# Designing a minibinder for a LuxR family transcriptional regulator

Target, a LuxR family transcriptional regulator: MSTGSVTVLIVDDHPVVRDGLRGMFAASPEFAVVGEASSGPEAVAETIGLDPDVVLMDLRMPRGGGVAAIAELAERRVRSRVLVLTTYDTDADVFPALEAGATGYLLKDAPRDELFAAVRAVAEGRTVLPSAVATRLLSRMRGPRTGTSRTLSTREREVLGLVAKGTSNRVIAQKLFISEATVKTHLTHIFGKLEVADRAAAVATAYDRGILG

Starting binder: SSRRRRRTRRMLRIVVEVAKNEIKEFKEYLEMVKEHPEEYDKEDVKETIEEFLDNLKHIVNVYKYYLDQL

Co-folded model of the target and the binder:
């Protein structure tokens, strides 16, 4: 644990999002929000002026600019580290941000304790990569699989069928007489076999491939 | 150039984190198989092991690719 508050610059073009993030950090003495920015260029200027430990950066701003801001900060060799806020909506944003110099990633819907842990780790210079992001990077590194795709197991087909009906993990676990942890493990393997990142994509791919339907 | 080398060092760190995640997920998978063997088809377990090994091999090749650029 560092000896002082971790200083944070919040970068997002939505005032409500910035207010929400500021409110979360204000509840903890471990963190101090030292400023905010609503664009890539503003983020660069504020980072240079405020020298925060962590820049919490949403890439989905109008006109882009988030990836360019990360690249500019890396080129200027600022000591601040960038923690990117990301969703599962495209792979295209994640890889350019890494190449530009991002230190870590956080899913935009992550719970508060995950946000705090990620900010602490990034401030210490550790790379933070959620499992979903790491899995997408591995898939990109490998490229499309050559040869035969793996088929879903009988249990995996049962789980996926219930997912397609909108069934929650808890209810799937109840219907199949297994733990929620076991359901999550099956889902992770389903996502890997289908080369997707989330439930919606898994269902769409299953219908597209004739696995379901 | 020094810009290219800084990018390469960043990518090497990222590749290591990808490897650590793959190993972590595989260890968790094996613990679930050990604790609940009736939930896992034997042939699917074998295929999962082979996929893990293939993924590691590929990650090592990506690491070597970036290492050669330093």
């Amino acid at each position: 644990m560092s000896t002082g508050s971790v200083t944070v610059l919040i970068v997002d073009d939505h005032p409500v999002v910035r207010d929400g993030l500021r409110g979360m950090f204000a509840a903890s003495p471990e963190f101090a929000v030292v400023g905010e920015a609503s664009s890539g260029p503003e983020a660069v200027a504020e980072t240079i002026g405020l020298d925060p430990d962590v820049v919490l950066m949403d890439l989905r701003m109008p006109r882009g600019g988030g990836v360019a801001a990360i690249a500019e900060l890396a080129e200027r060799r600022v000591r601040s580290r960038v923690l990117v806020l990301t969703t599962y909506d495209t792979d295209a944003d994640v890889f350019p941000a890494l190449e530009a110099g991002a230190t870590g990633y956080l899913l935009k819907d992550a719970p508060r304790d995950e946000l705090f842990a990620a900010v602490r780790a990034v401030a210490e210079g550790r790379t933070v990569l959620p499992s979903a992001v790491a899995t997408r990077l591995l898939s990109r590194m490998r490229g499309p699989r050559t040869g035969t795709s793996r088929t879903l197991s009988t249990r995996e087909r049962e789980v996926l069928g219930l997912v397609a009906k909108g069934t929650s993990n808890r209810v799937i676990a109840q219907k199949l007489f297994i733990s929620e942890a076991t359901v999550k493990t099956h889902l992770t393997h389903i996502f890997g076999k289908l080369e997707v990142a989330d439930r919606a994509a898994a269902v769409a791919t299953a219908y597209d491939r004739g696995i379901l339907g | 150039s020094s810009r290219r080398r800084r990018r390469t060092r960043r990518m090497l760190r990222i590749v290591v984190e990808v490897a650590k995640n793959e190993i972590k997920e595989f260890k968790e998978y094996l613990e679930m198989v050990k604790e609940h063997p009736e939930e896992y088809d034997k042939e699917d377990v074998k295929e999962t092991i082979e996929e893990f090994l293939d993924n590691l091999k590929h990650i090592v090749n990506v690491y070597k690719y970036y290492l050669d650029q330093l």

Every structure and binding effect described here is predicted by computation rather than measured.

## The first helix and its neighbors

What is the expected outcome of changing binder Glu17 to Pro, Glu22 to Lys, Glu25 to Ala and Glu39 to Ala?

Probably much weaker binding, and no reliable bound structure emerges. Proline may disrupt the first helix, while the alanines cannot reproduce Glu25's hydrogen bond to target Ser131 or loop residue Glu39's salt bridge to target Arg155. The starting design remains the baseline.

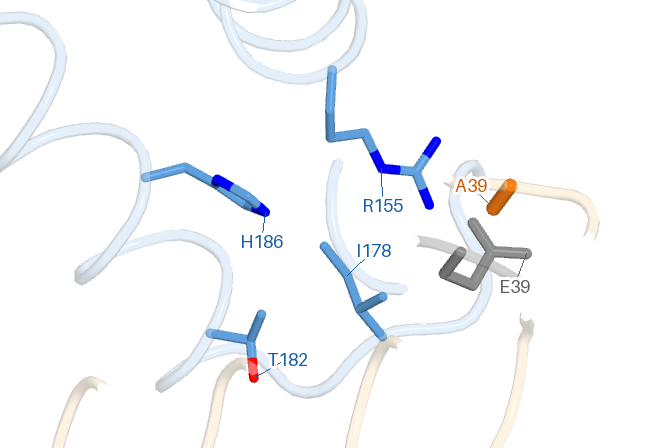
Binder Glu39 to Ala near target Arg155, Ile178 and Thr182, with the old side chain gray, the new one orange and target residues blue. Here and below, any dashes link polar atoms that lie close in one sampled model; the text follows the consensus of the predictions, so the two can differ.

Do Arg13 to His, Val15 to Ala and Glu47 to Gly weaken or strengthen binding?

They are predicted to weaken it, so the baseline stays. Glu47's salt bridge to target Arg150 disappears, and flexible glycine may loosen the second helix. Positions 13 and 15 had only marginal contacts. The binder shifts, also losing its packing against target His189.

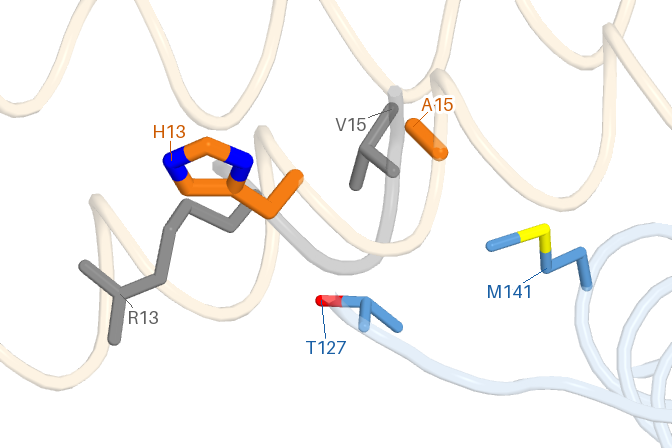
Val15 to Ala and Arg13 to His, with target Thr127 and Met141.

## The loop and its flanking helices

Is the interaction likely to be reinforced by Glu39 to Asp and His58 to Phe?

Yes, likely reinforced, and this becomes the baseline. The shorter Asp39 trades the salt bridge for a hydrogen bond to target Thr182. On the second helix, Phe58 gives up histidine's hydrogen bonds to the target backbone but adds Leu138 to its packing against Met141 and Arg142. A nonpolar ring plausibly suits that greasy patch, though either change could drive the gain.

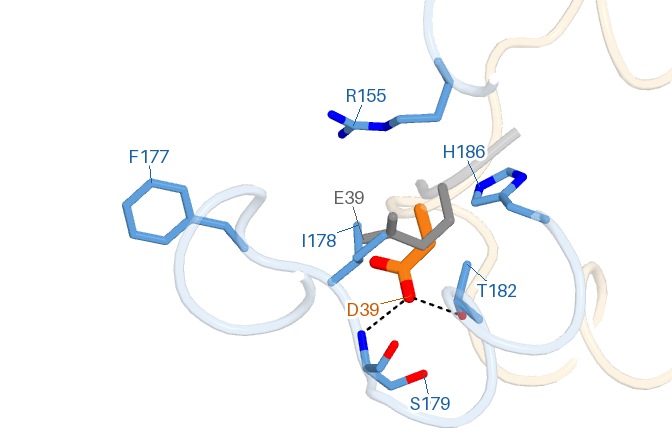
Glu39 to Asp, with target Arg155, Ile178, Ser179 and Thr182.

Would passing over Arg6 to Met, Ile14 to Tyr and Glu51 to Val mean missing a better binder?

No, predicted binding declines, and the baseline holds. Tyr14 reaches beyond target Leu98 to Thr127, Leu129 and the Ala102 backbone. However, Val51 cannot keep the salt bridge to target Arg150, Met6 only grazes target Arg77, and two hydrogen bonds to target Arg142 vanish.

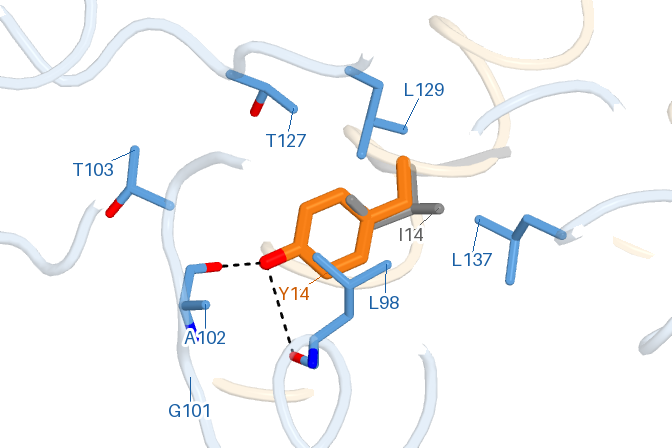
Ile14 to Tyr, with target Leu98, Ala102, Thr127 and Leu129.

Does binding get worse or better with Arg7 to Ser, Val18 to Trp, Asp39 to His and Ile59 to Leu?

Much worse, most likely, with no dependable placement on the target. Val18 sat against target Leu137, Leu138 and Met141, where tryptophan may be too bulky, and His39 replaces the loop's hydrogen-bonding carboxylate. None of the changes is kept.

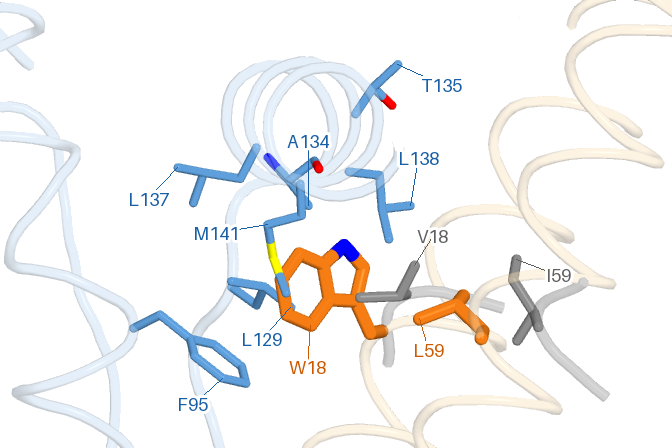
Val18 to Trp and Ile59 to Leu, with target Leu137, Leu138 and Met141.

Are Arg7 to Ile, Arg10 to Trp, Asp39 to Leu and Asp44 to Val likely to harm binding?

Yes, likely harmful, so they are dropped. Trp10 still rests on target Gly101 but lacks arginine's hydrogen bond to the Glu99 backbone. Leu39 meets target Phe177 and forfeits the bond to Thr182. The nonpolar replacements apparently fail to repay these polar losses.

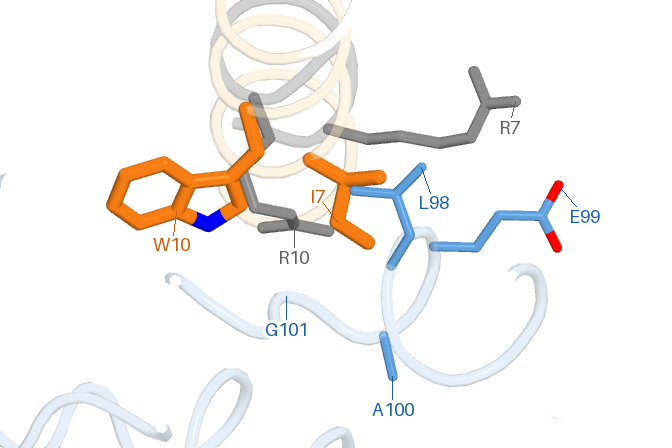
Arg10 to Trp and Arg7 to Ile, with target Glu99 and Gly101.

What outcome is expected from Ile14 to Leu, Glu25 to Gln, Tyr29 to Ile and Glu51 to Ala?

Probably diminished binding, leaving the baseline in place. Leu14 adds target Leu137, Gln25 hydrogen-bonds to target Thr135, and Ile29 retains contact with target His189. Ala51 loses the salt bridge to target Arg150, the clearest cost, though not necessarily the cause.

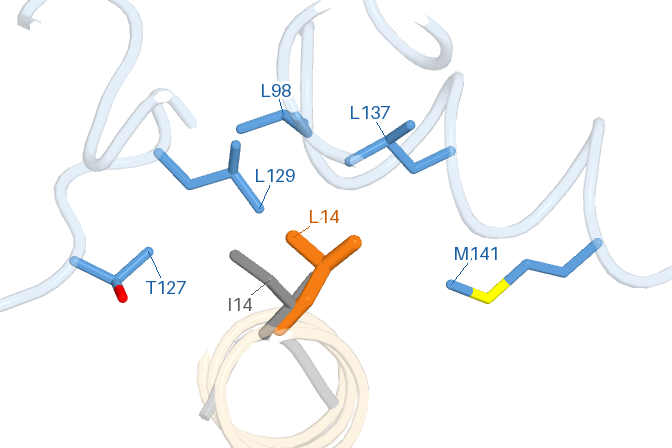
Ile14 to Leu, with target Leu98 and Leu137.

Do Arg3 to Gln, Glu25 to Gly, Asp39 to Pro and Val62 to Ala weaken or strengthen binding?

The prediction is weaker binding, and this round is set aside. Neutral Gln3 loses the salt bridge to target Glu75, Pro39 leaves target Ile178 and Thr182, and Gly25 may destabilize its helix. Ala62 settles against target Met141, apparently without compensating.

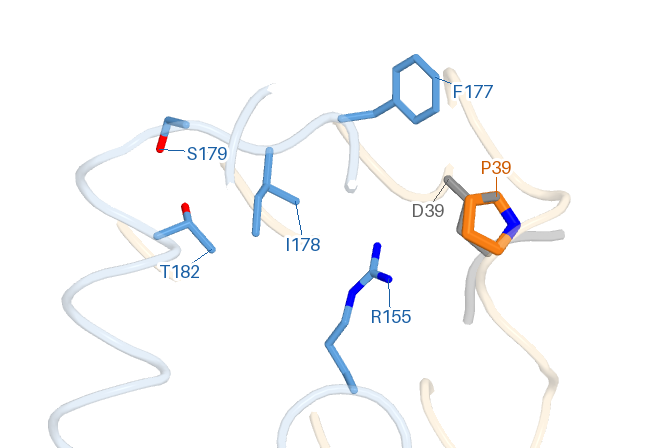
Asp39 to Pro, with target Arg155, Ile178 and Thr182.

## Around target Glu99, Thr182 and His189

Are Arg7 to Tyr, Glu51 to Asp and Phe52 to Tyr likely to reinforce the interaction?

Yes, it is predicted to strengthen, giving a new baseline. Arg7 only brushed target Glu99, whereas Tyr7 lies against it and forms a hydrogen bond. Tyr52 bonds to target His189, where phenylalanine had no lasting contact. Asp51 exchanges the Arg150 salt bridge for contact with target Ser149, so that bridge appears dispensable here.

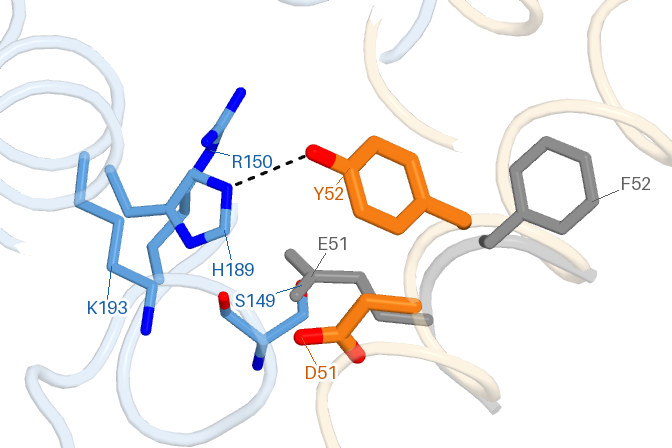
Glu51 to Asp and Phe52 to Tyr, with target Ser149, Arg150 and His189.

Would skipping Asp39 to Ile and Phe58 to Tyr overlook a better binder?

No, modelled binding falls, and the baseline stands. Asp39 by now hydrogen-bonds to target Ser179 and Thr182, which isoleucine's side chain cannot do. Tyr58 preserves the ring's packing and adds a bond to the target Met141 backbone, making the loop change the likelier cause.

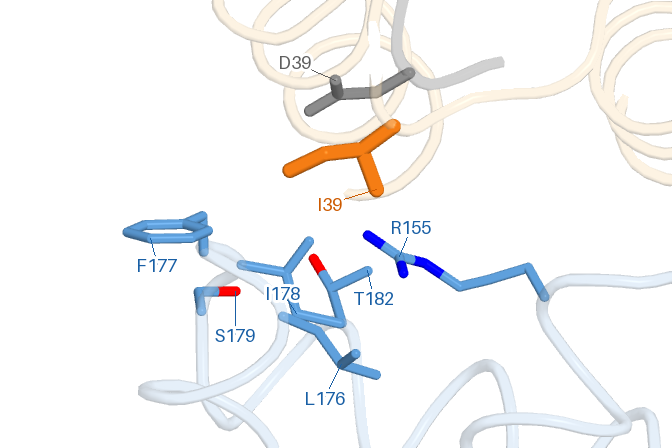
Asp39 to Ile, with target Phe177, Ser179 and Thr182.

Does binding get worse or better with Glu17 to Ala, Met32 to Thr and Lys42 to Glu?

Most likely neither, so the baseline is unchanged. Ala17 keeps contact with target Thr127 and Leu129, suggesting that glutamate's charge matters little there. Thr32 touches target Thr185 as well as Ala181, while position 42 stays off the interface.

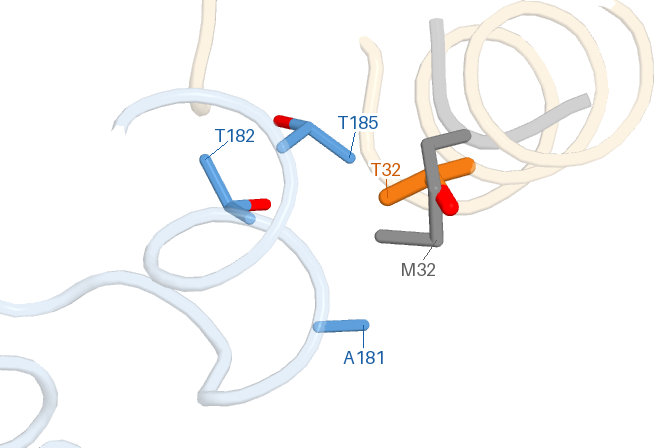
Met32 to Thr, with target Ala181 and Thr185.

Is it likely to hurt binding to change Ser2 to Ala, Tyr7 to Phe, Glu25 to Asp and Tyr52 to Phe?

Yes, the predicted harm is large, and the changes are discarded. Removing the tyrosine hydroxyls erases the hydrogen bonds to target Glu99 and His189. Positions 2 and 25 made only faint contacts, so the hydroxyls probably matter, though their separate contributions are unknown.

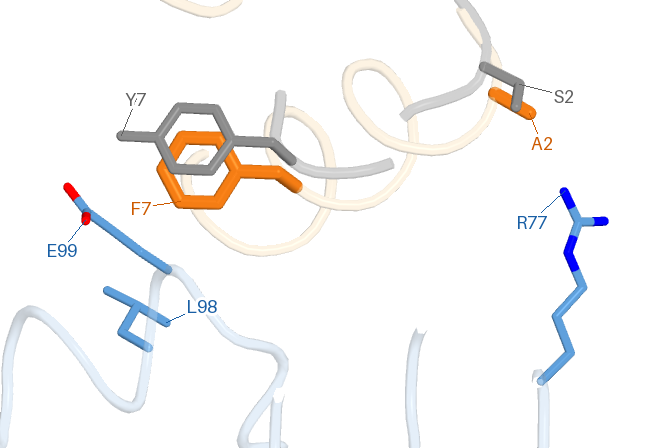
Tyr7 to Phe and Ser2 to Ala, with target Arg77 and Glu99.

## The patch at target Leu138 and Met141

What is the expected effect of Glu22 to Leu and Phe58 to Ser?

Probably a large loss of binding, so the baseline remains. Leu22 makes firmer contact with target Leu138, but little Ser58 reaches only Arg142, abandoning Leu138 and Met141. This patch seems to need a large nonpolar surface.

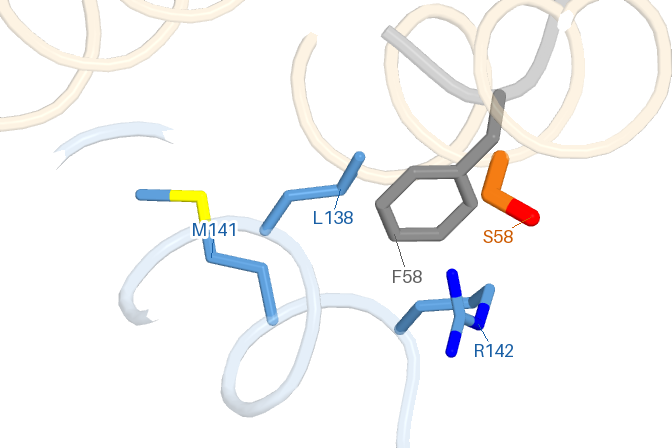
Phe58 to Ser, with target Leu138, Met141 and Arg142.

Do Tyr7 to Leu, Met11 to Ile, Asp39 to Asn and Phe58 to Gln weaken or strengthen binding?

They greatly weaken it in the prediction, and none carries forward. Leu7 loses the bond to target Glu99, Ile11 leaves target Phe95, and Gln58 leaves target Leu138. Asn39 resembles aspartate in shape yet keeps none of its hydrogen bonds, though the whole binder also moves.

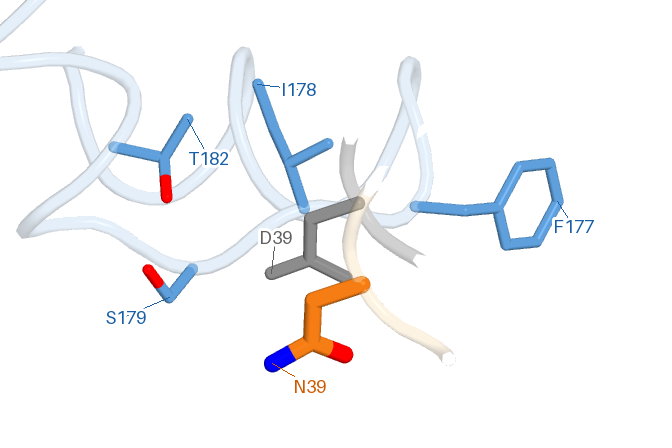
Asp39 to Asn, with target Phe177, Ser179 and Thr182.

Is binding likely to be reinforced by Arg10 to Asn, Tyr29 to Met, Thr48 to Val and Phe58 to Ile?

No, likely undermined, so the baseline holds. Asn10 preserves the bond to the target Glu99 backbone. Val48 gains packing against target His189 as Met29 loses it, and Ile58 misses target Leu138. The aromatic rings may cover these surfaces better.

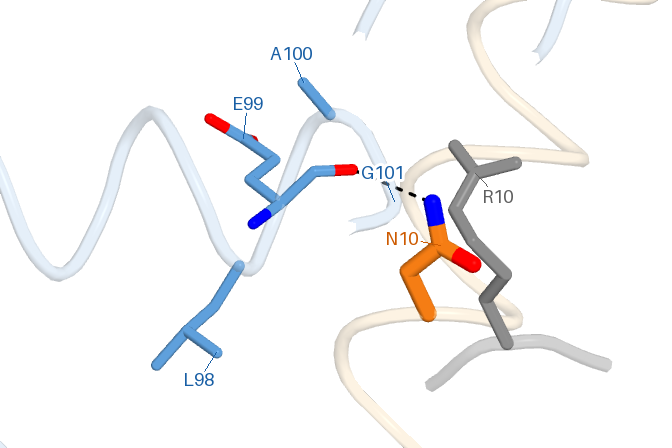
Arg10 to Asn, with target Glu99 and Gly101.

## Along the first helix and across to the second

Would leaving out Ile14 to Val, Glu17 to Thr and Thr48 to Asn mean missing a better binder?

No, binding is expected to decline, and they are left out. Val14 still meets target Leu98, Thr17 loses target Thr127, and Asn48 gains a hydrogen bond to target His189. These contacts do not clearly explain the decline, although valine and threonine are relatively poor helix formers.

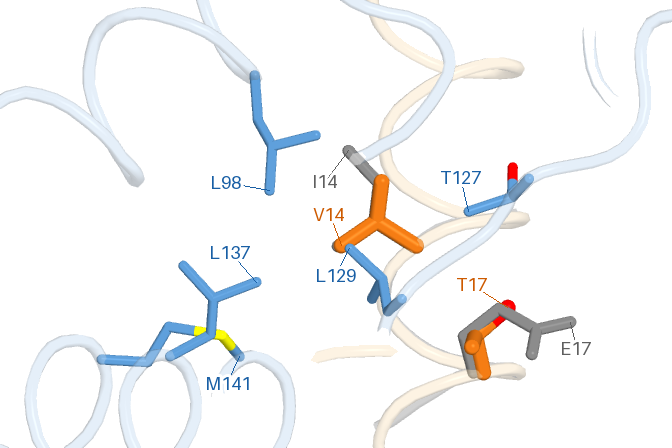
Ile14 to Val and Glu17 to Thr, with target Leu98, Thr127 and Leu129.

Does binding get worse or better with Glu22 to Gln and Met32 to Thr?

Most likely neither, and the baseline stays. Gln22 sits more firmly on target Leu138, Thr32 again adds target Thr185, and binder Tyr40 hydrogen-bonds to that threonine. The extra contacts bring no clear predicted gain.

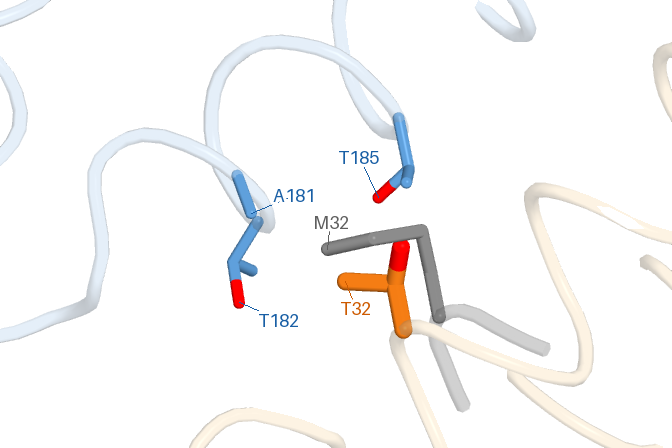
Met32 to Thr, with target Ala181, Thr182 and Thr185.

Are Glu22 to Gln, Glu25 to Leu, Met32 to Thr and Ile59 to Leu likely to harm binding?

No, they are likely beneficial, and all are kept. Leu25 rests against target Thr188, whereas Glu25 only skimmed Ser131 and Thr135. Leu59, like isoleucine, contacts target Leu138. The other two changes were neutral together in the previous round, which points to one or both leucines, perhaps through better packing or helix stability.

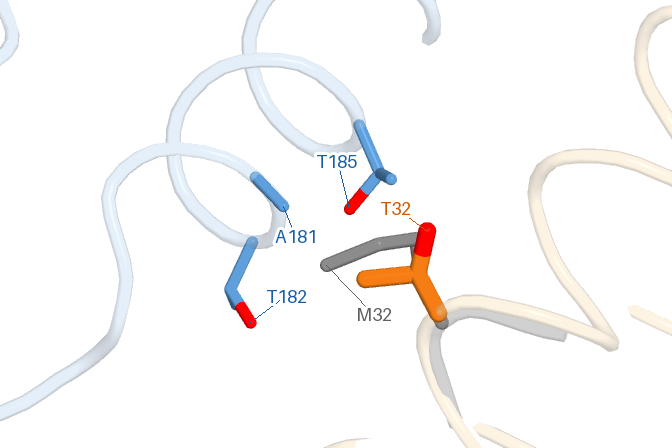
Met32 to Thr beside target Ala181 and Thr185.

## What this target wants from a binder

The last baseline is the best design overall, with a confidently modelled interface and far better predicted binding than the start.

Final binder: SSRRRRYTRRMLRIVVEVAKNQIKLFKEYLETVKEHPEDYDKEDVKETIEDYLDNLKFLVNVYKYYLDQL

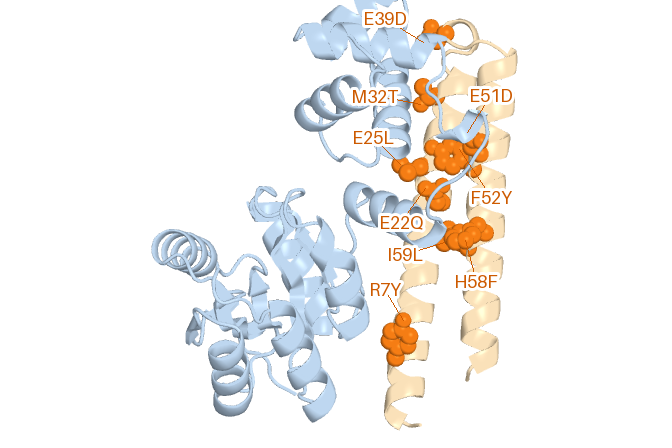
The final complex, with the target pale blue, the binder pale orange and side chains that differ from the start as orange spheres.

The predictions favor nonpolar cover for the target's Leu137, Leu138 and Met141 patch: a compact valine at binder position 18, an aromatic ring at 58 and leucine at 59. Binder Met11 and Ile14 extend that cover to target Phe95 and Leu98, while Leu25 and Tyr29 meet target Thr188 and His189.

Around this packing, they favor well-placed polar groups: aspartate at 39 for target Ser179 and Thr182, tyrosines at 7 and 52 for target Glu99 and His189, and arginines at 3 and 10 for target Glu75 and the Glu99 backbone. Binder Asn21 bonds to target Ser131 and Thr135, and Asp54 and Asn55 engage target Arg142 and Arg145.

Since changes always came in groups, the warnings are inferences. The predictions argue against replacing Asp39, removing the hydroxyls at 7 and 52, losing the ring at 58, crowding position 18, or putting proline or glycine into the helices.